Interviewer: The starting design is a nanobody against a bacterial nuclear transport factor 2 family protein.

The target sequence is: MAWYKSTPATTKGRGPMKLKHLLALAVLTTCAWAQNTASARAEDEAAIRKAALDYVEGWYEGNGDRMQAAVHPSLAKRIARTDAATGKTQLQELSAEQLVKYTRDGGGKKTPPAEQVKDVKILDIFQNAATVRAEMAGWVDYMHLAKVDGQWRIVNVLWATKPKK

The nanobody starts as: EVQLQASGGGLVQAGGSLRLSCAASGSTSNIKARAWYRQSPGKERELVAKSKGGTTTYADSVKGRFTISNDAAKNTVDLQMNSLKPEDTAVYYCNAYVKDEDEPYPLFKNVWGQGTQVTVSS

Predicted starting complex, target first:
């Protein structure tokens, strides 16, 4: 004795999306968004570090093209110096053009390789602005970088000399 | 490295004239500009006249009365002071703005001559 009734077929175009599929889609989209954000940050850090190292290494190498690539044409490089006779402090300023020229003139090549210091630290990145501390053999450069037309360049340097022996 | 020697000060009556002279010696190829400054008692040292690259600059208070002249061959810079006033009474200092040879990076410093007294009596 068989008592099975045939059940009518139910036709659906698409089933409702299960909670596991909605959670999986949400996790995949948030992971992709987080990965894109982390990748964009890593690209900025690499580009900022490259600009700072092109400045530092360009100086030691006497490579003016490398220096020119690192800095914005409107660069202002400043040091505060005090006149011992008057007690007056003045800012001395270098332009991008002057810095590139002094680099090509080989001012940095006077530092022997064993004495060269190239300590680059990114202090902060905020949107299209960054702050870097670059320690060199005889001084420290505090750099401001800007992302201009998709490229990170050094726009300001405030620097100070290390004490002499 | 660069040394400056000033001369020509003294006492003069109002309306009179004096000529100051400043000789530079040593590493004079490092000199980027030459100037005269003055300092009255209780005041800060002020620019009077400057010569840089053939361009001259004067304080407003001395325009038309004072003339700075630079003789590169003799390494001298002079200040001709005409129509002197009691307000011009001061110690006058010659100055050179020079490349600092002690720095591997191109920095500049002021080098000062000894002061010379100018006294203008009324």
């Amino acid at each position: 004795m068989a008592w099975y009734k045939s059940t009518p077929a139910t036709t659906k175009g698409r089933g409702p999306m299960k909670l596991k599929h909605l959670l999986a889609l949400a996790v995949l989209t948030t992971c992709a968004w987080a990965q894109n954000t982390a990748s964009a940050r890593a690209e900025d850090e690499a580009a900022i570090r490259k600009a700072a190292l092109d400045y530092v290494e360009g100086w030691y190498e006497g490579n003016g093209d490398r220096m020119q690539a690192a800095v914005h044409p409107s660069l202002a490089k400043r040091i505060a110096r005090t006149d011992a006779a008057t007690g007056k402090t003045q800012l001395q300023e270098l332009s991008a053009e002057q810095l590139v020229k002094y680099t090509r003139d080989g001012g940095g090549k006077k530092t022997p390789p064993a004495e060269q210091v190239k300590d680059v630290k990114i202090l902060d990145i905020f949107q299209n602005a960054a702050t870097v501390r670059a320690e060199m053999a005889g001084w420290v450069d505090y750099m401001h970088l800007a992302k201009v037309d998709g490229q990170w360049r050094i726009v300001n340097v405030l620097w100070a000399t290390k004490p002499k022996k | 490295e660069v040394q400056l020697q000033a001369s020509g000060g003294g006492l003069v009556q109002a309306g009179g004239s004096l000529r100051l002279s400043c000789a530079a010696s040593g590493s004079t190829s490092n000199i980027k500009a030459r100037a005269w400054y003055r300092q009255s008692p209780g005041k800060e040292r002020e620019l009077v006249a400057k010569s840089k690259g053939g361009t001259t600059t004067y304080a407003d208070s001395v325009k038309g009365r004072f003339t700075i002249s630079n003789d590169a061959a003799k390494n001298t810079v002079d200040l001709q002071m005409n129509s002197l006033k009691p307000e011009d009474t001061a110690v006058y200092y010659c100055n050179a703005y020079v490349k600092d040879e002690d720095e591997p990076y191109p920095l500049f410093k002021n080098v000062w001559g000894q002061g010379t007294q100018v006294t203008v009596s009324s």

How does it sit?

Designer: Mostly through CDR3. Numbering each chain sequentially, without an antibody scheme, the binder's Y105 rests against target W59, K77, L94, L99, W139 and W159, a largely aromatic and aliphatic patch. Binder D100 and E103 form salt bridges with target R81 and K164. From the framework, E44 pairs with target K88 and W112 hydrogen-bonds to target D83. All structures and outcomes here come from prediction, not laboratory measurement.

Interviewer: Each trial is compared with the reference, the best design so far. Tell me plainly whether E101D/F108Q, both in CDR3, is predicted to help or harm binding.

Designer: It helps, and becomes the reference. Binder position 101 has no steady contact before or after. Q108 keeps the backbone hydrogen bond that F108 makes to target Q92 and adds one to target R81. That may secure the loop against the target's strands, but the mutations come together, so neither can take the credit.

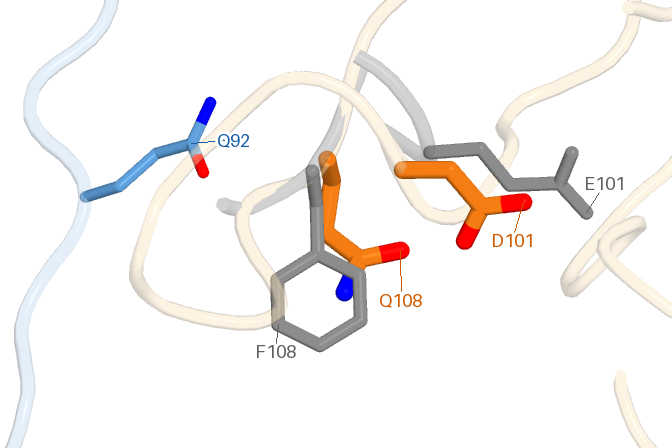
E101D/F108Q beside target Q92, with old side chains gray, new ones orange and target residues blue. Throughout, dashed lines are the polar contacts of just the one model drawn; the description keeps to bonds found in a majority of the models.

Interviewer: What's Y105G likely to do to binding?

Designer: Likely diminish it. The tyrosine fills its patch, here also reaching target Y102, whereas glycine only grazes target W59, W139 and W159. Binder P106 picks up target L94, apparently too little to replace a buried ring.

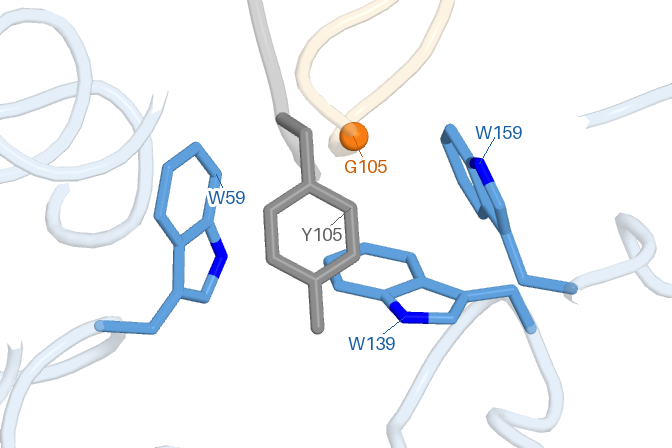
Y105G with target W59, W139 and W159, the old binder laid onto the new pose.

Interviewer: What's the predicted verdict on E103M, also in CDR3?

Designer: Favorable: stronger binding, so we carry it forward. In the reference, E103's salt bridge is with target R81. Methionine gives that up and packs against target R81, W159 and T161. Binder D102 gains packing on target K164, while Y105 and L107 lose some of theirs. I infer that a flexible, nonpolar chain suits this spot, since it can lie along both a tryptophan and an arginine's hydrocarbon stem.

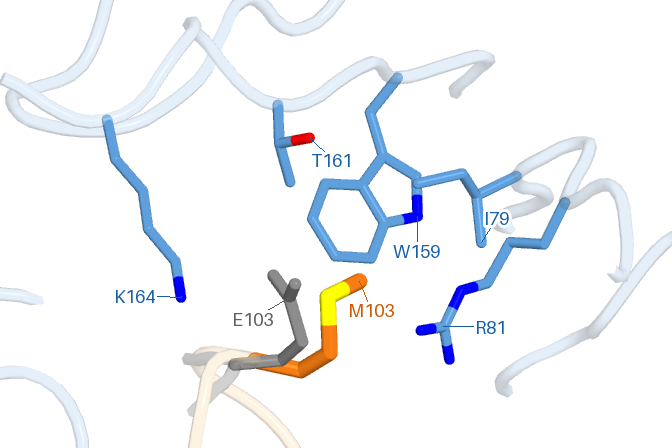
E103M among target I79, R81, W159, T161 and K164.

Interviewer: With M103 in place, is Y105G predicted to help or harm?

Designer: It harms, and badly. The tyrosine now hydrogen-bonds to target K77 as well as packing, and glycine merely brushes target W59 and Y102. Binder P106, L107 and N110 gain contacts, but these evidently can't make up for the ring.

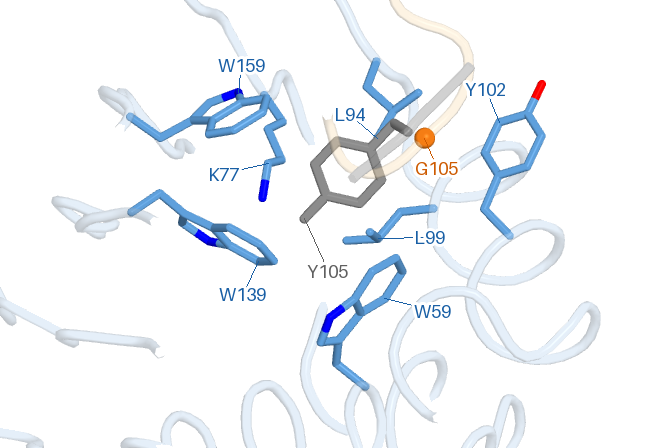
Y105G facing target W59, K77, L94, L99, Y102, W139 and W159.

Interviewer: What's A33S, in CDR1, likely to do to binding?

Designer: Likely nothing. Neither alanine nor serine makes steady contact with the target, so the added hydroxyl has no apparent partner there. The reference keeps alanine.

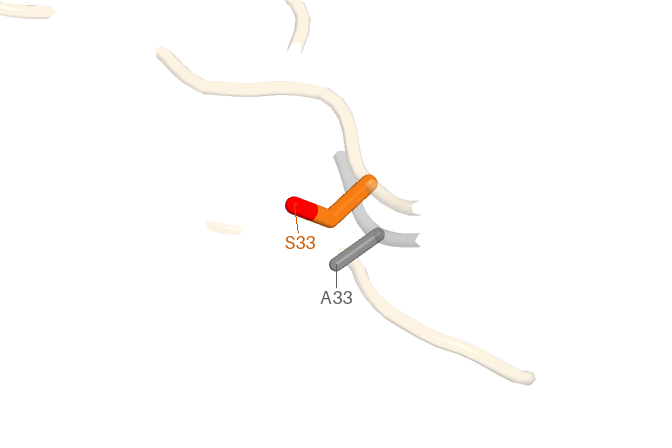
A33S, with no target residue close enough to draw.

Interviewer: What's the computed verdict on K109Y, in CDR3?

Designer: Unfavorable: much weaker binding. The lysine only skims target R81, yet with tyrosine the model can't place the binder confidently. That faint contact doesn't explain so large a drop. Perhaps the lysine supports the loop's shape, or the ring doesn't fit.

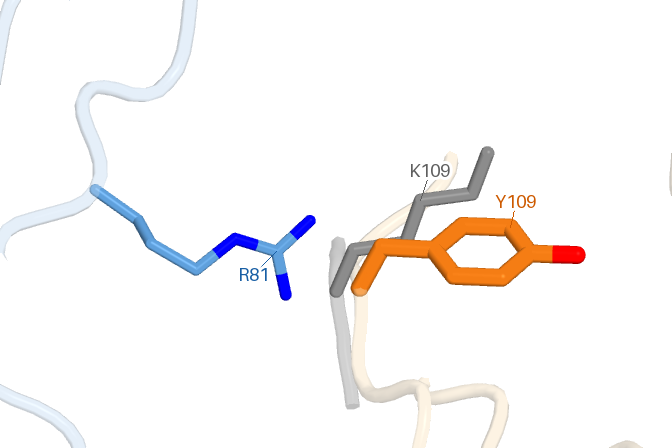
K109Y near target R81, the variant laid onto the earlier design's pose.

Interviewer: Does Y97R, near the start of CDR3, help or harm predicted binding?

Designer: It helps, and joins the reference. Both side chains have only glancing contact with target Q92, so the direct contacts offer no explanation. Elsewhere, binder N110 regains a hydrogen bond to target D83 that it also has in the starting design, which suggests an indirect effect on the loop.

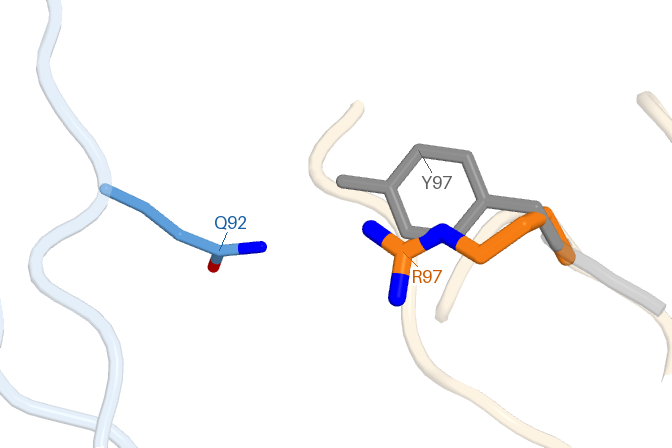
Y97R beside target Q92.

Interviewer: What would you expect Y105I to do to binding?

Designer: Diminish it. Isoleucine still packs against target W59, L94, Y102 and W159, but loses target L99 and K77, hydrogen bond included. Binder D102, M103 and P104 also shed contacts, though L107 gains some. A short, branched side chain seems to fill the patch only partly.

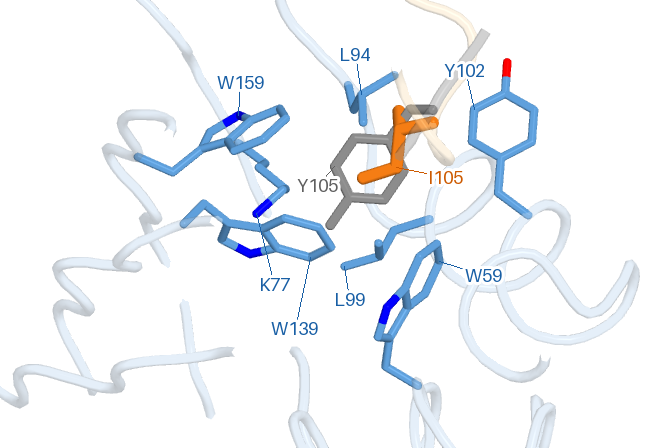
Y105I among target W59, K77, L94, L99, Y102, W139 and W159.

Interviewer: And the predicted verdict on D100E/Y105G?

Designer: Unfavorable: far weaker binding. E100 keeps the salt bridge to target R81, but G105 hardly reaches target L94 and Y102, and the binder shifts. Binder M103 and Q108 both lose target R81. Y105G is costly alone on earlier references, so it probably contributes, but this trial can't divide the loss between them.

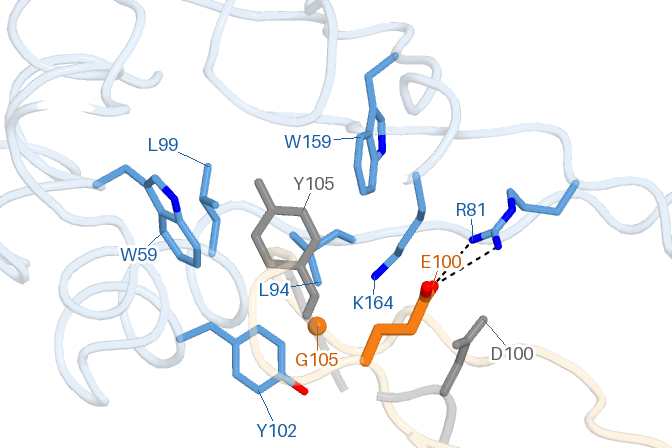
D100E/Y105G with target W59, R81, L94, L99, Y102, W159 and K164.

Interviewer: Then is D100E alone predicted to help or harm?

Designer: It harms. The salt bridge survives, but target R81 again loses its packing with binder M103 and its hydrogen bond to Q108's backbone. Glutamate is one methylene longer, so it may hold the arginine where those neighbors can't share it. Keeping the charge appears not to be enough.

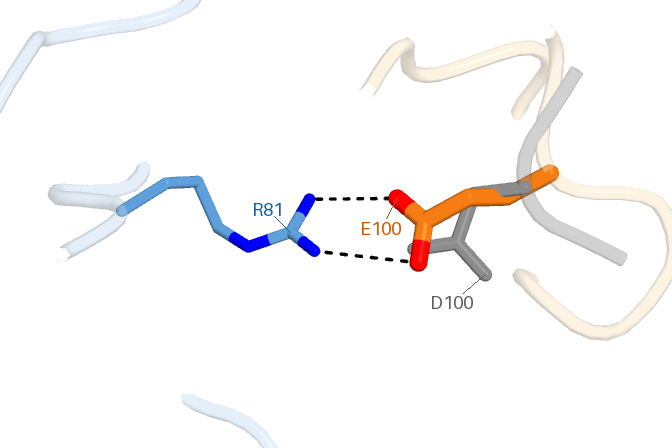
D100E beside target R81.

Interviewer: What's Y105G/P106I likely to do to binding?

Designer: Likely diminish it sharply. Where P106 packs only on target Y102, I106 also covers target W59, L94 and W159, part of the tyrosine's old site. G105 makes a backbone hydrogen bond to target Y102. But the pose moves, and binder M103 trades target R81 and T161 for W139. Refilling the patch from next door doesn't rescue the pair, though P106I's own effect is unknown.

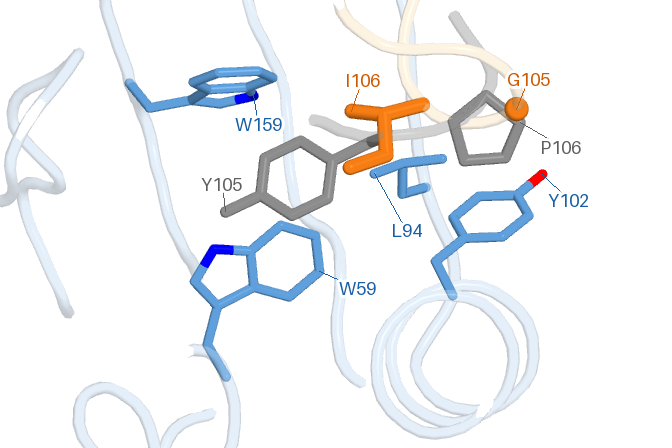
Y105G/P106I with target W59, L94, Y102 and W159, the old binder laid onto the new pose.

Interviewer: What's the modelled verdict on K52E, in CDR2?

Designer: Indifferent: no real change. The charge reverses, but neither residue steadily touches the target, which is probably why it matters so little. The reference keeps lysine.

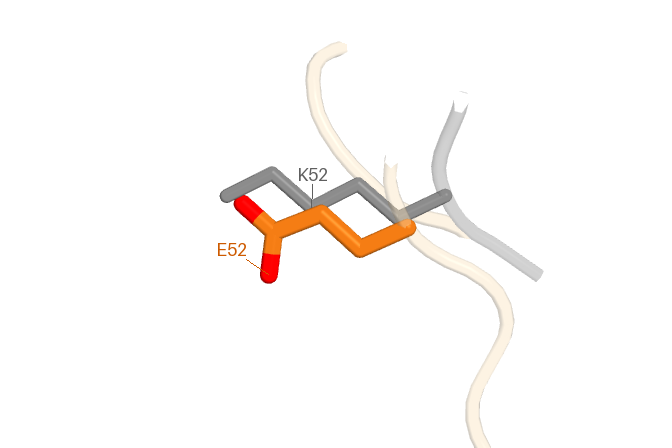
K52E, with no target residue near enough to be shown.

Interviewer: Does the binder's N110G help or harm predicted binding?

Designer: It harms. This CDR3 asparagine hydrogen-bonds to target D83, and glycine is left with only a light touch. An amide is a good donor for a carboxylate, so that lost bond is a plausible cause. Glycine may also loosen the loop.

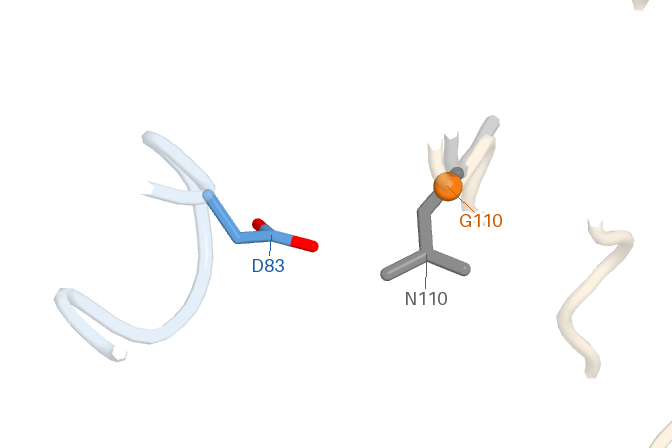
Binder N110G beside target D83.

Interviewer: What's Y105L likely to do to binding?

Designer: Likely diminish it. Leucine keeps much of the packing, even on target K77, but misses target L99 and can't make the hydrogen bond. As with isoleucine, binder D102, M103 and P104 lose contacts while L107 gains. Hydrophobicity alone seems a poor substitute for tyrosine's reach and hydroxyl.

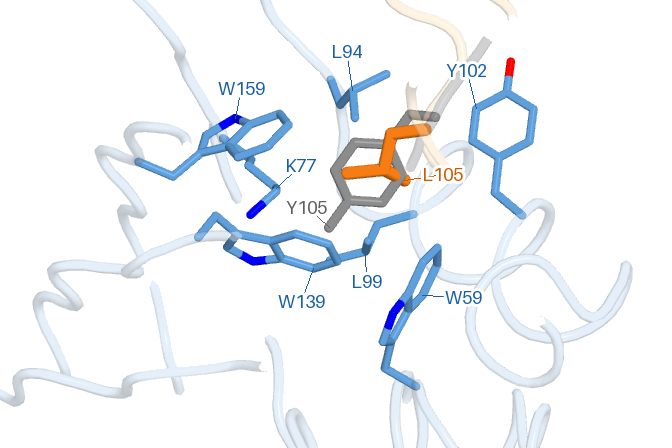
Y105L among target W59, K77, L94, L99, Y102, W139 and W159.

Interviewer: What's the predicted verdict on Y105D?

Designer: Unfavorable: much weaker binding. In place of tyrosine's broad packing, aspartate just grazes target W59, and it forms no salt bridge with target K77. A small, charged group is presumably a poor match for these rings and leucines.

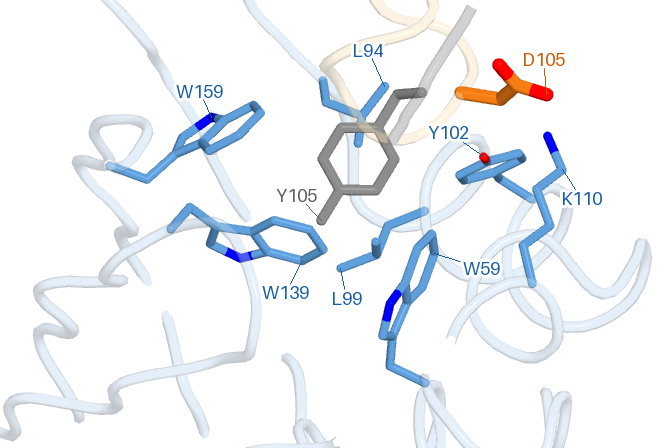
Y105D with target W59, L94, L99, Y102, K110, W139 and W159.

Interviewer: Which design comes out best overall?

Designer: The one carrying Y97R/E101D/E103M/F108Q. It is predicted to bind far better than the start, with a confidently modelled interface.

Its sequence is: EVQLQASGGGLVQAGGSLRLSCAASGSTSNIKARAWYRQSPGKERELVAKSKGGTTTYADSVKGRFTISNDAAKNTVDLQMNSLKPEDTAVYYCNARVKDDDMPYPLQKNVWGQGTQVTVSS

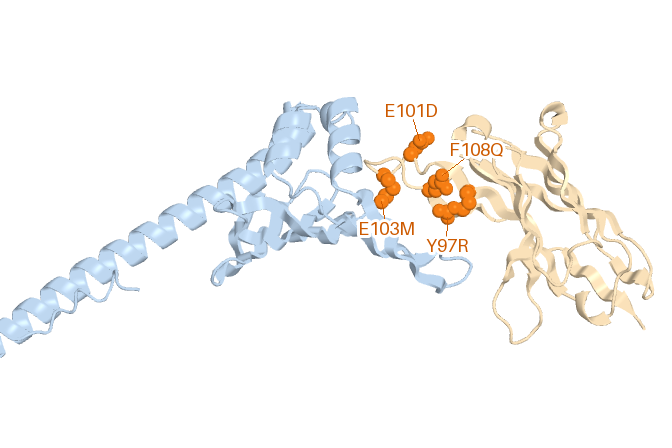
The whole final complex, with the target pale blue, the binder pale orange and side chains that differ from the start as orange spheres.

Interviewer: So what does this target want from a binder?

Designer: The predictions favor tyrosine at binder 105, packed against target W59, L94, L99, Y102 and W159 and hydrogen-bonded to target K77. Isoleucine and leucine fall short, and glycine and aspartate generally fall further. Around target R81, they favor a short aspartate at binder 100, nonpolar methionine at 103, and a backbone hydrogen bond from 108, where glutamine arrives together with D101. They also favor asparagine at binder 110 as a partner for target D83, and arginine at 97, perhaps indirectly.

Binder P104, P106 and L107 add packing, D102 pairs with target K164, and framework E44, R45 and W112 meet the target between D83 and K88, though none is mutated alone. On these predictions, avoid shrinking binder 105, lengthening 100, stripping the side chain from 110 or putting tyrosine at 109, and expect little from the mutations tried at 33 and 52, which make no steady contact with the target.